Binder edits against a cytidine deaminase

A lone phenylalanine, set between two valines on a strand and beside an acidic helix, marks this site on cytidine deaminase from Natronorubrum halophilum. Every structure and effect described here comes from a computer model of the interface, not from measurement.

Target: MNDLLEAAREVQSAAHVPYSEYPVGAALETADGTVFVGCNIENANYSNSLHAEEVAVAEAVKNGHRDFSRLAVSSDRRDGVTPCGMCRQTLAEFCDDDLVVICDEGDDEEPTEYTLGELLPNTITEEMLE

Starting minibinder, 82 residues: MSMEELLEEVKAIKDPYERNRRLTAVVQVRIDLRRRLGDELSEEQMQEVLDDAADIAKEVEDEGVDEAVDVAVERAKEKFLQ

A model of the two together, with the target as the first chain:
Amino acid sequence: MNDLLEAAREVQSAAHVPYSEYPVGAALETADGTVFVGCNIENANYSNSLHAEEVAVAEAVKNGHRDFSRLAVSSDRRDGVTPCGMCRQTLAEFCDDDLVVICDEGDDEEPTEYTLGELLPNTITEEMLE
Amino acid sequence: MSMEELLEEVKAIKDPYERNRRLTAVVQVRIDLRRRLGDELSEEQMQEVLDDAADIAKEVEDEGVDEAVDVAVERAKEKFLQ
């Protein structure tokens, strides 16, 4: 069905989350259909923790990809997880407002899709976040 | 080995950067096989194709994903689609 969402669900089990116990997986698709994955890697020094979406973006950029079409995010701990504000800014560096963000609503629900433009926090206007 | 067993081995890699590189390659092989063959094979046949591809995918670096997928597709066509 949605292969990006399945990938995001699967890779979160590799997350290193001893502090929050909140695994997140991400799958990022390039414009040509290549897929990169990431899962969060927590650090005892919390400022050094890496988010799943950032790991996926870094892997893609390292491999020469700069044009992206879809991102899926998933966590077993919460339905409807979306990228955090810092990850939205990182995604905005490489992705158009039209990037499709697929959010896992759980096994019995259809995923929710947003565009990156809908998810940008205060970088657009405060009113969009009400 | 099965594709599932390969993924378990890769998830157990301790170096998070090597783990992510390997996860990405294996996931991409699986996605590409399902996209190219998913409409032509039953789920049982697809699982057999994935498991046959696991030994190839175990040794694949990023540069070798497309060739590994091509080989697995040709094997699947010969086995199931003649």

Each design edits the template, meaning the best binder so far, and is compared with it.

Arg19, on binder helix 2, rests against target Ala14 and hydrogen-bonds to its backbone. With R19E, is predicted binding tightened or loosened?

Prediction: Greatly loosened, with no reliable placement of the binder. Glutamate probably cannot replace arginine as a hydrogen-bond donor, and it brings negative charge to an acidic surface.

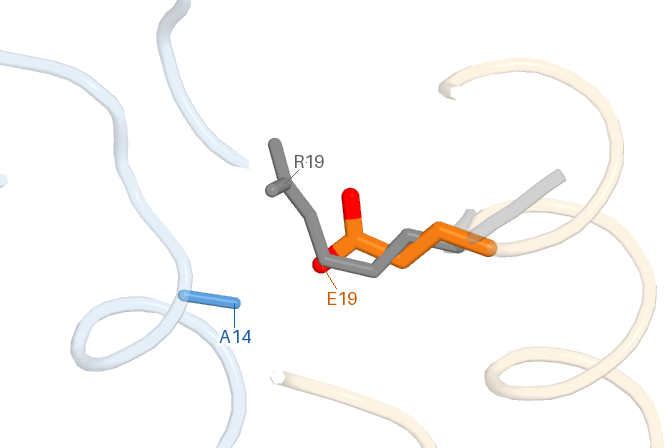
R19E near target Ala14, overlaid on the template's pose, with the old side chain gray, the new one orange and target residues blue. Only one of the repeated predictions is pictured each time, with dashes for its possible hydrogen bonds; the text goes by what most predictions agree on, which may be fewer bonds.

Arg35, on binder helix 2, forms salt bridges with target Asp3 and Glu29 and hydrogen-bonds to the Gly33 backbone, close to the like-charged Arg70. After R35K, does modelled binding go down?

Prediction: Yes, steeply, and the docking becomes uncertain. Lysine keeps the charge, so arginine's reach and forked, hydrogen-bonding tip may be what matters.

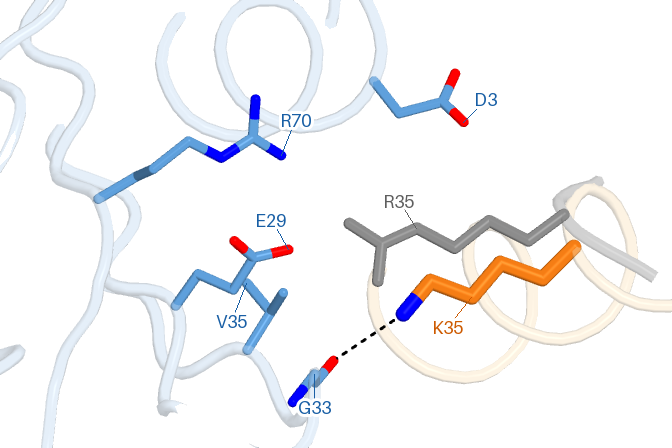
R35K with target Asp3, Glu29, Gly33 and Arg70.

Leu23, on binder helix 2, grazes target Ala14 and Val37. What does L23Y do to predicted binding?

Prediction: It weakens it severely, leaving no dependable complex. The ring may be too bulky, though such light contacts explain little.

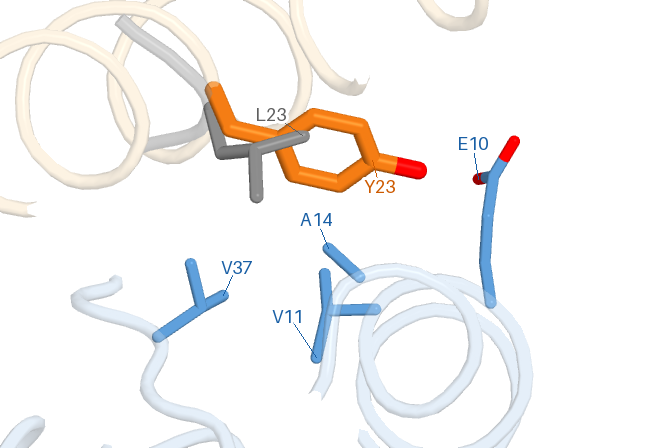
L23Y overlaid on the template's pose, near target Ala14 and Val37.

Binder Leu7, on helix 1, brushes target Glu10, Leu23 lies lightly against target Ala14 and Val37, and binder Asp62, on helix 4, sits near the like-charged target Glu59. With L7K, L23I and D62L, would computed binding get stronger?

Prediction: No, it would be far weaker, with no settled pose. Removing a charge clash does not rescue the combination, and no single edit can be blamed.

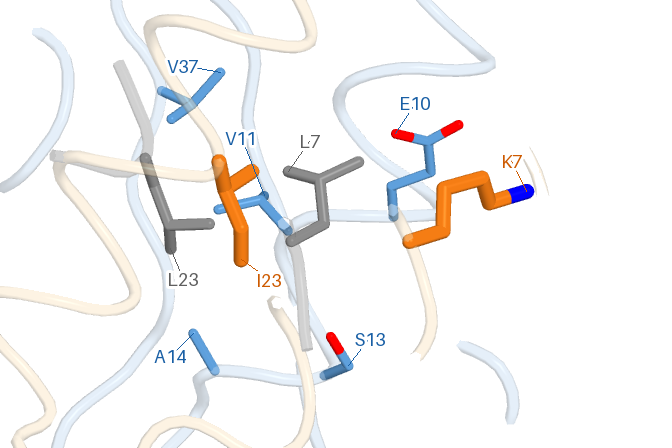
L23I and L7K with target Glu10, Ala14 and Val37.

On binder helix 2, Asn20 touches target Val55 and hydrogen-bonds to Glu59 and the Val37 backbone. Binder Gln28 bonds to the target's Val35 backbone, and binder Arg30 pairs with target Glu10. Do N20F, Q28E and R30F tighten or loosen predicted binding?

Prediction: They loosen it greatly, and the binder's position is unresolved. Losing hydrogen-bond donors and a positive charge together is a plausible cause.

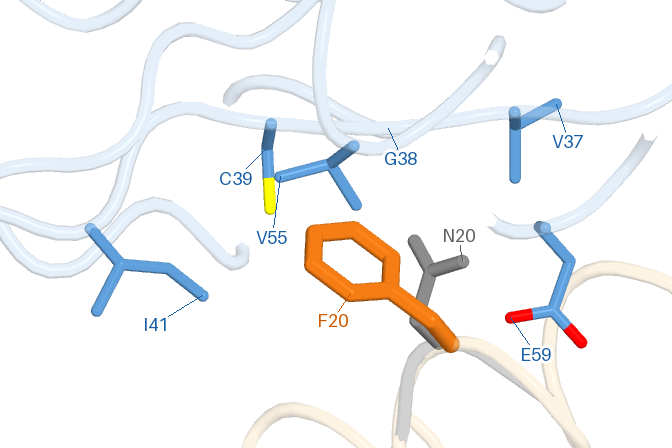
N20F overlaid on the template's pose, near target Val37, Val55 and Glu59.

Thr24, on binder helix 2, leans on target Phe36 and hydrogen-bonds to the Val37 backbone. After T24P, does modelled binding go down?

Prediction: Yes, sharply, with no trustworthy arrangement. Proline has no hydroxyl for that bond, on which this pose may depend.

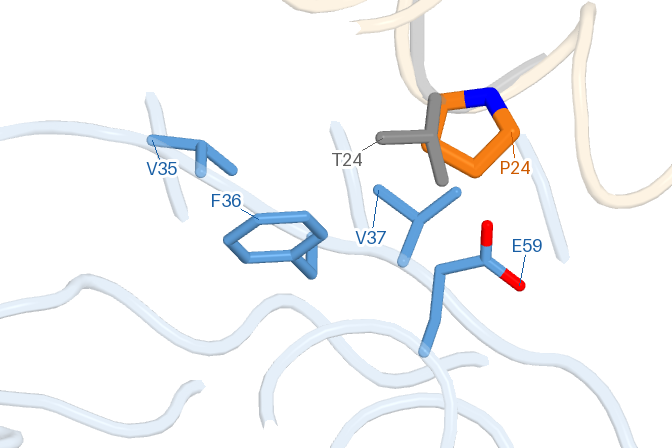
T24P overlaid on the template's pose, near target Phe36 and Val37.

Lys11, on binder helix 1, touches target Glu10 and Ala14 and hydrogen-bonds to Ser13. Binder Arg30 pairs with target Glu10, and binder Asp62 lies near target Glu59. What do K11L, R30K and D62R do to predicted binding?

Prediction: They weaken it greatly, and no convincing complex forms. Leucine cannot keep the serine bond, but any of the edits could contribute.

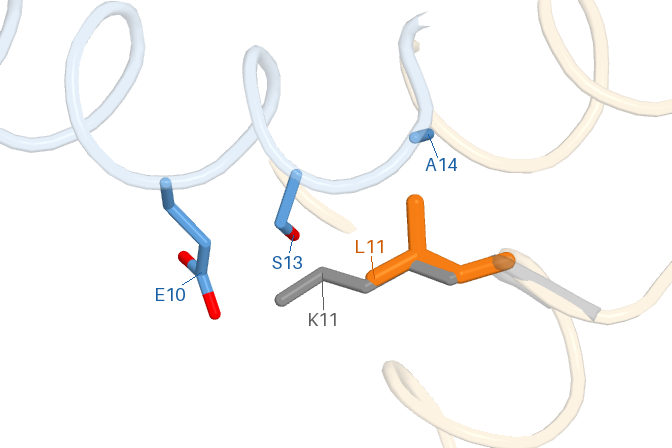
K11L overlaid on the template's pose, near target Glu10, Ser13 and Ala14.

Binder Asn20 links the target's Val37 backbone and Glu59 while touching Val55. If the binder carried N20T alone, would computed binding get stronger?

Prediction: No, much weaker, with the docking in doubt. Asparagine's amide can bond in several directions, which neither threonine nor the earlier phenylalanine seems able to copy.

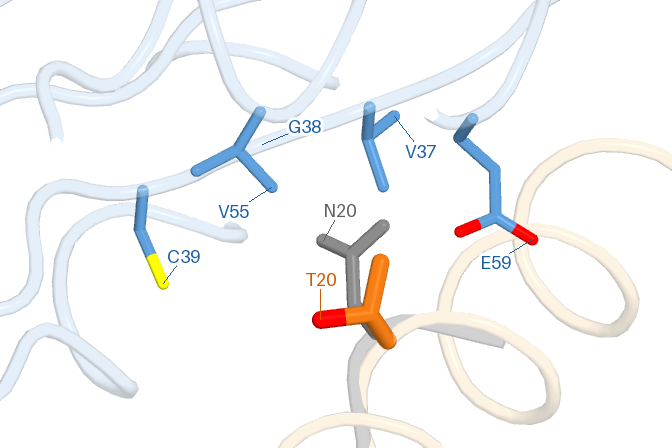
N20T overlaid on the template's pose, near target Val37, Val55 and Glu59.

Binder Leu7 skims target Glu10, binder Lys11 meets target Glu10, Ser13 and Ala14, and Ile31, on binder helix 2, rests on target Val35. With L7I, K11R and I31M, is predicted binding tightened or loosened?

Prediction: Greatly loosened, with no reliable pose. Each edit preserves chemical character, so shape may matter, but the contacts identify no culprit.

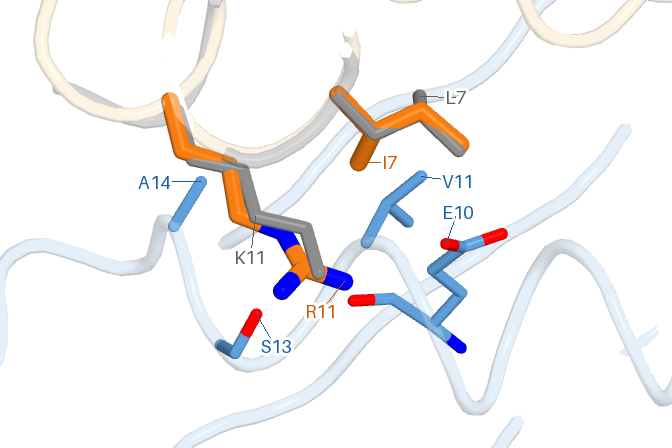
K11R and L7I overlaid on the template's pose, near target Glu10, Ser13 and Ala14.

Binder Asp32, on helix 2, and Asp66, on helix 4, have no lasting target partners, while Asp62 sits near target Glu59. After D32N, D62M and D66V, does modelled binding go down?

Prediction: No, it goes up, and this design becomes the template. Asn32 touches target Val35 and hydrogen-bonds to its backbone, Met62 lies against target Glu59, and Val66 grazes target Phe36 and Asn63.

The binder also shifts. Its Leu23 settles on target Ser13 and Ala14, and its Thr24 on target Val11. Binder Lys11 and Arg19 lose their bonds to target Ser13 and Ala14, respectively, and binder Pro16 leaves target Ile41. Shedding negative charge probably suits this acidic surface, though the credit belongs to the edits as a group.

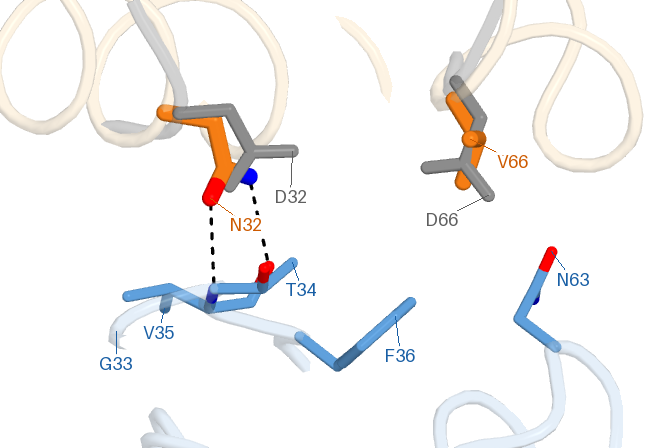
D32N and D66V near target Val35, Phe36 and Asn63, with the old binder overlaid on the new pose.

Along binder helix 2, Ile31 now nestles against target Asp3, Leu4 and Val35, Asn32 bonds to the target's Val35 backbone, and Arg34 brushes target Glu6. What do I31L, N32F and R34Y do to predicted binding?

Prediction: They weaken it greatly, so the template stays. Leu31 loses target Leu4, Phe32 trades the backbone bond for contact with target Gly33 and Thr34, and Tyr34 finds no steady partner. The binder moves, recovering the contacts lost in the previous shift and surrendering those gained by Leu23 and Thr24. The Asn32 bond may help hold the newer pose, but it is not tested alone.

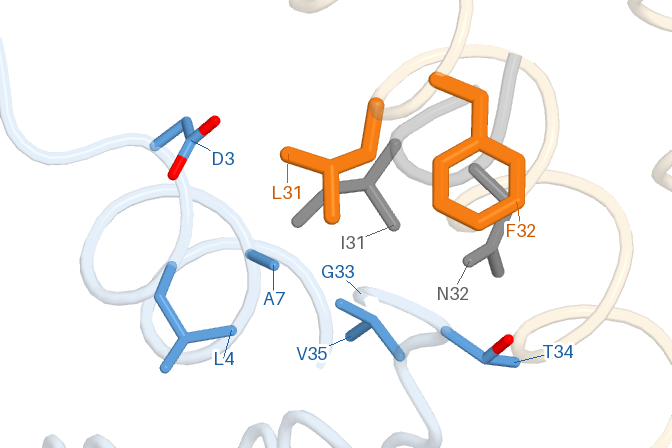
I31L and N32F with target Asp3, Leu4, Gly33, Thr34 and Val35.

In this template, binder Thr24 sits against target Val11 and Val37 without a hydrogen bond. If the binder carried T24P now, would computed binding get stronger?

Prediction: Yes, it would, and the edit joins the template. Pro24 fits against target Val11 and Ala14. The edit that was so costly in the starting pose now has no hydrogen bond to break, and its compact nonpolar ring apparently suits these neighbours.

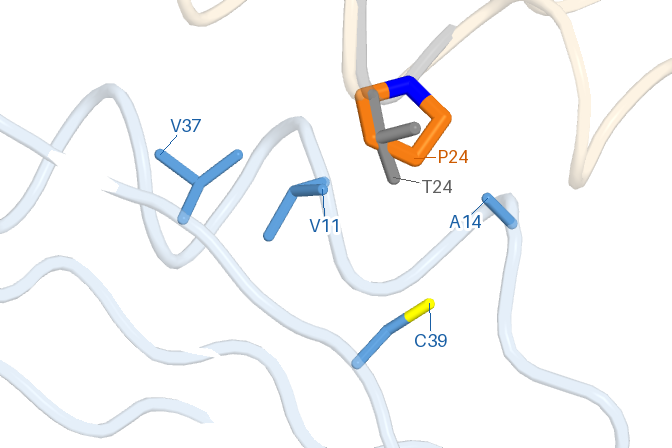
T24P with target Val11, Ala14 and Val37.

Binder Arg35 still bridges target Asp3 and Glu29, bonds to the Gly33 backbone and lies along Val35, near Arg70. With R35A, is predicted binding tightened or loosened?

Prediction: Loosened, so arginine stays. Ala35 only skims target Gly33. Binder Ile31 gains target Ala7 and binder Arg34 pairs with target Asp3, but these apparently cannot replace the lost network.

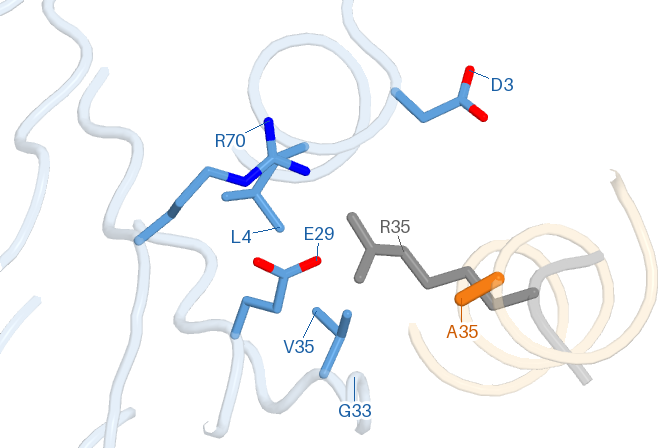
R35A with target Asp3, Glu29, Gly33, Val35 and Arg70.

Binder Arg30 forms salt bridges with target Glu6 and Glu10. After R30K alone, does modelled binding go down?

Prediction: No, it stays about level, and the template is unchanged. Lys30 keeps both bridges, although binder Glu4 now approaches the like-charged target Glu10. Positive charge seems sufficient here in this pose.

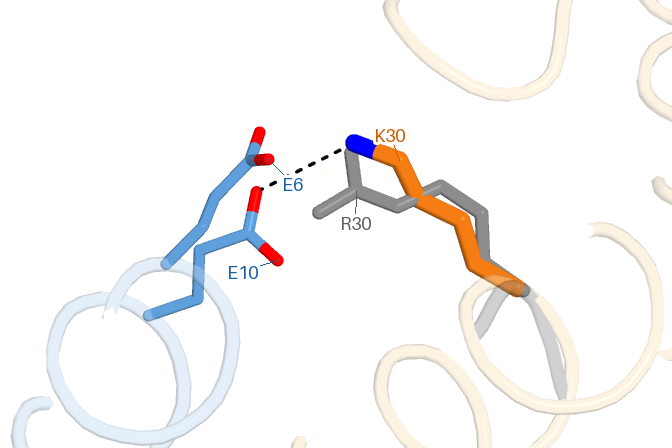
R30K with target Glu6 and Glu10.

Binder Arg30 pairs with target Glu6 and Glu10, binder Ile31 covers target Asp3, Leu4 and Val35, and binder Arg35 bridges target Asp3 and Glu29. What do R30H, I31S and R35W do to predicted binding?

Prediction: They weaken it severely, leaving no credible placement. The combination probably strips away both salt bridges and nonpolar contact, in shares that cannot be separated.

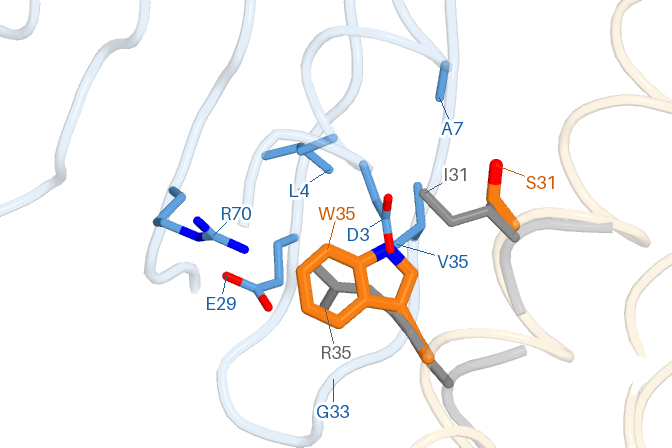
R35W and I31S with target Asp3, Leu4, Glu29 and Val35.

Val66, on binder helix 4, only just reaches target Phe36 and Asn63. If the binder carried V66L, would computed binding get stronger?

Prediction: No, it would stay about the same, so valine remains. The longer leucine makes fuller contact with both residues, but that contact seems to add little.

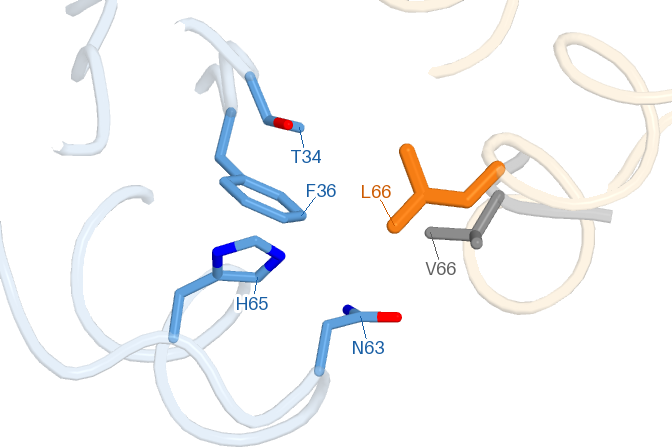
V66L with target Phe36 and Asn63.

The best design carries T24P, D32N, D62M and D66V. Its interface is modelled with confidence, and its predicted binding is far better than the start's.

Final sequence: MSMEELLEEVKAIKDPYERNRRLPAVVQVRINLRRRLGDELSEEQMQEVLDDAADIAKEVEMEGVVEAVDVAVERAKEKFLQ

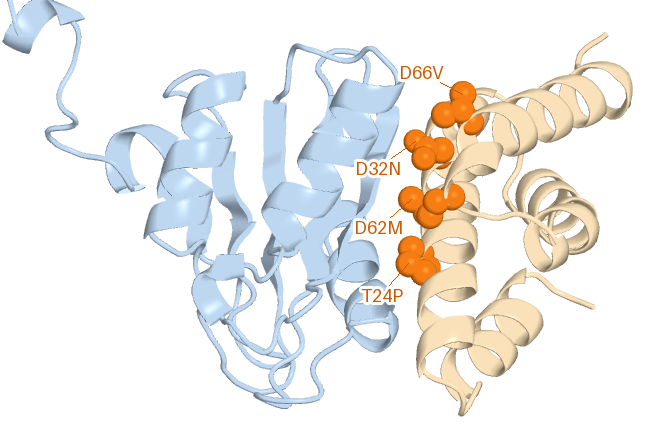
The final complex, with the target pale blue, the binder pale orange and the side chains that differ from the start as orange spheres.

The predictions favor a binder whose helix 2 carries most of the interface. Nonpolar side chains fit its middle: Leu23 on target Ser13 and Ala14, Pro24 on target Val11 and Ala14, Val27 on target Ala7 and Glu10, and Ile31 on target Leu4 and Val35. Proline is favored only in the shifted pose. The binder amides Gln28 and Asn32 bond to the target strand's backbone at Val37 and Val35, while binder Arg19 and Asn20 reach the target backbone at Ser13 and Ala14.

Positive side chains suit the target's acids: binder Lys11 meets Glu10, binder Arg34 meets Glu6, and either arginine or lysine at binder position 30 pairs with both. At position 35, facing target Asp3 and Glu29, arginine is preferred to every replacement tried. Neutral residues at binder positions 32, 62 and 66 are favored as a set, with no gain from lengthening Val66 to leucine. The predictions argue against adding negative charge, putting aromatic rings on the contact face of helix 2, and assuming that an edit behaves the same way once the pose has moved.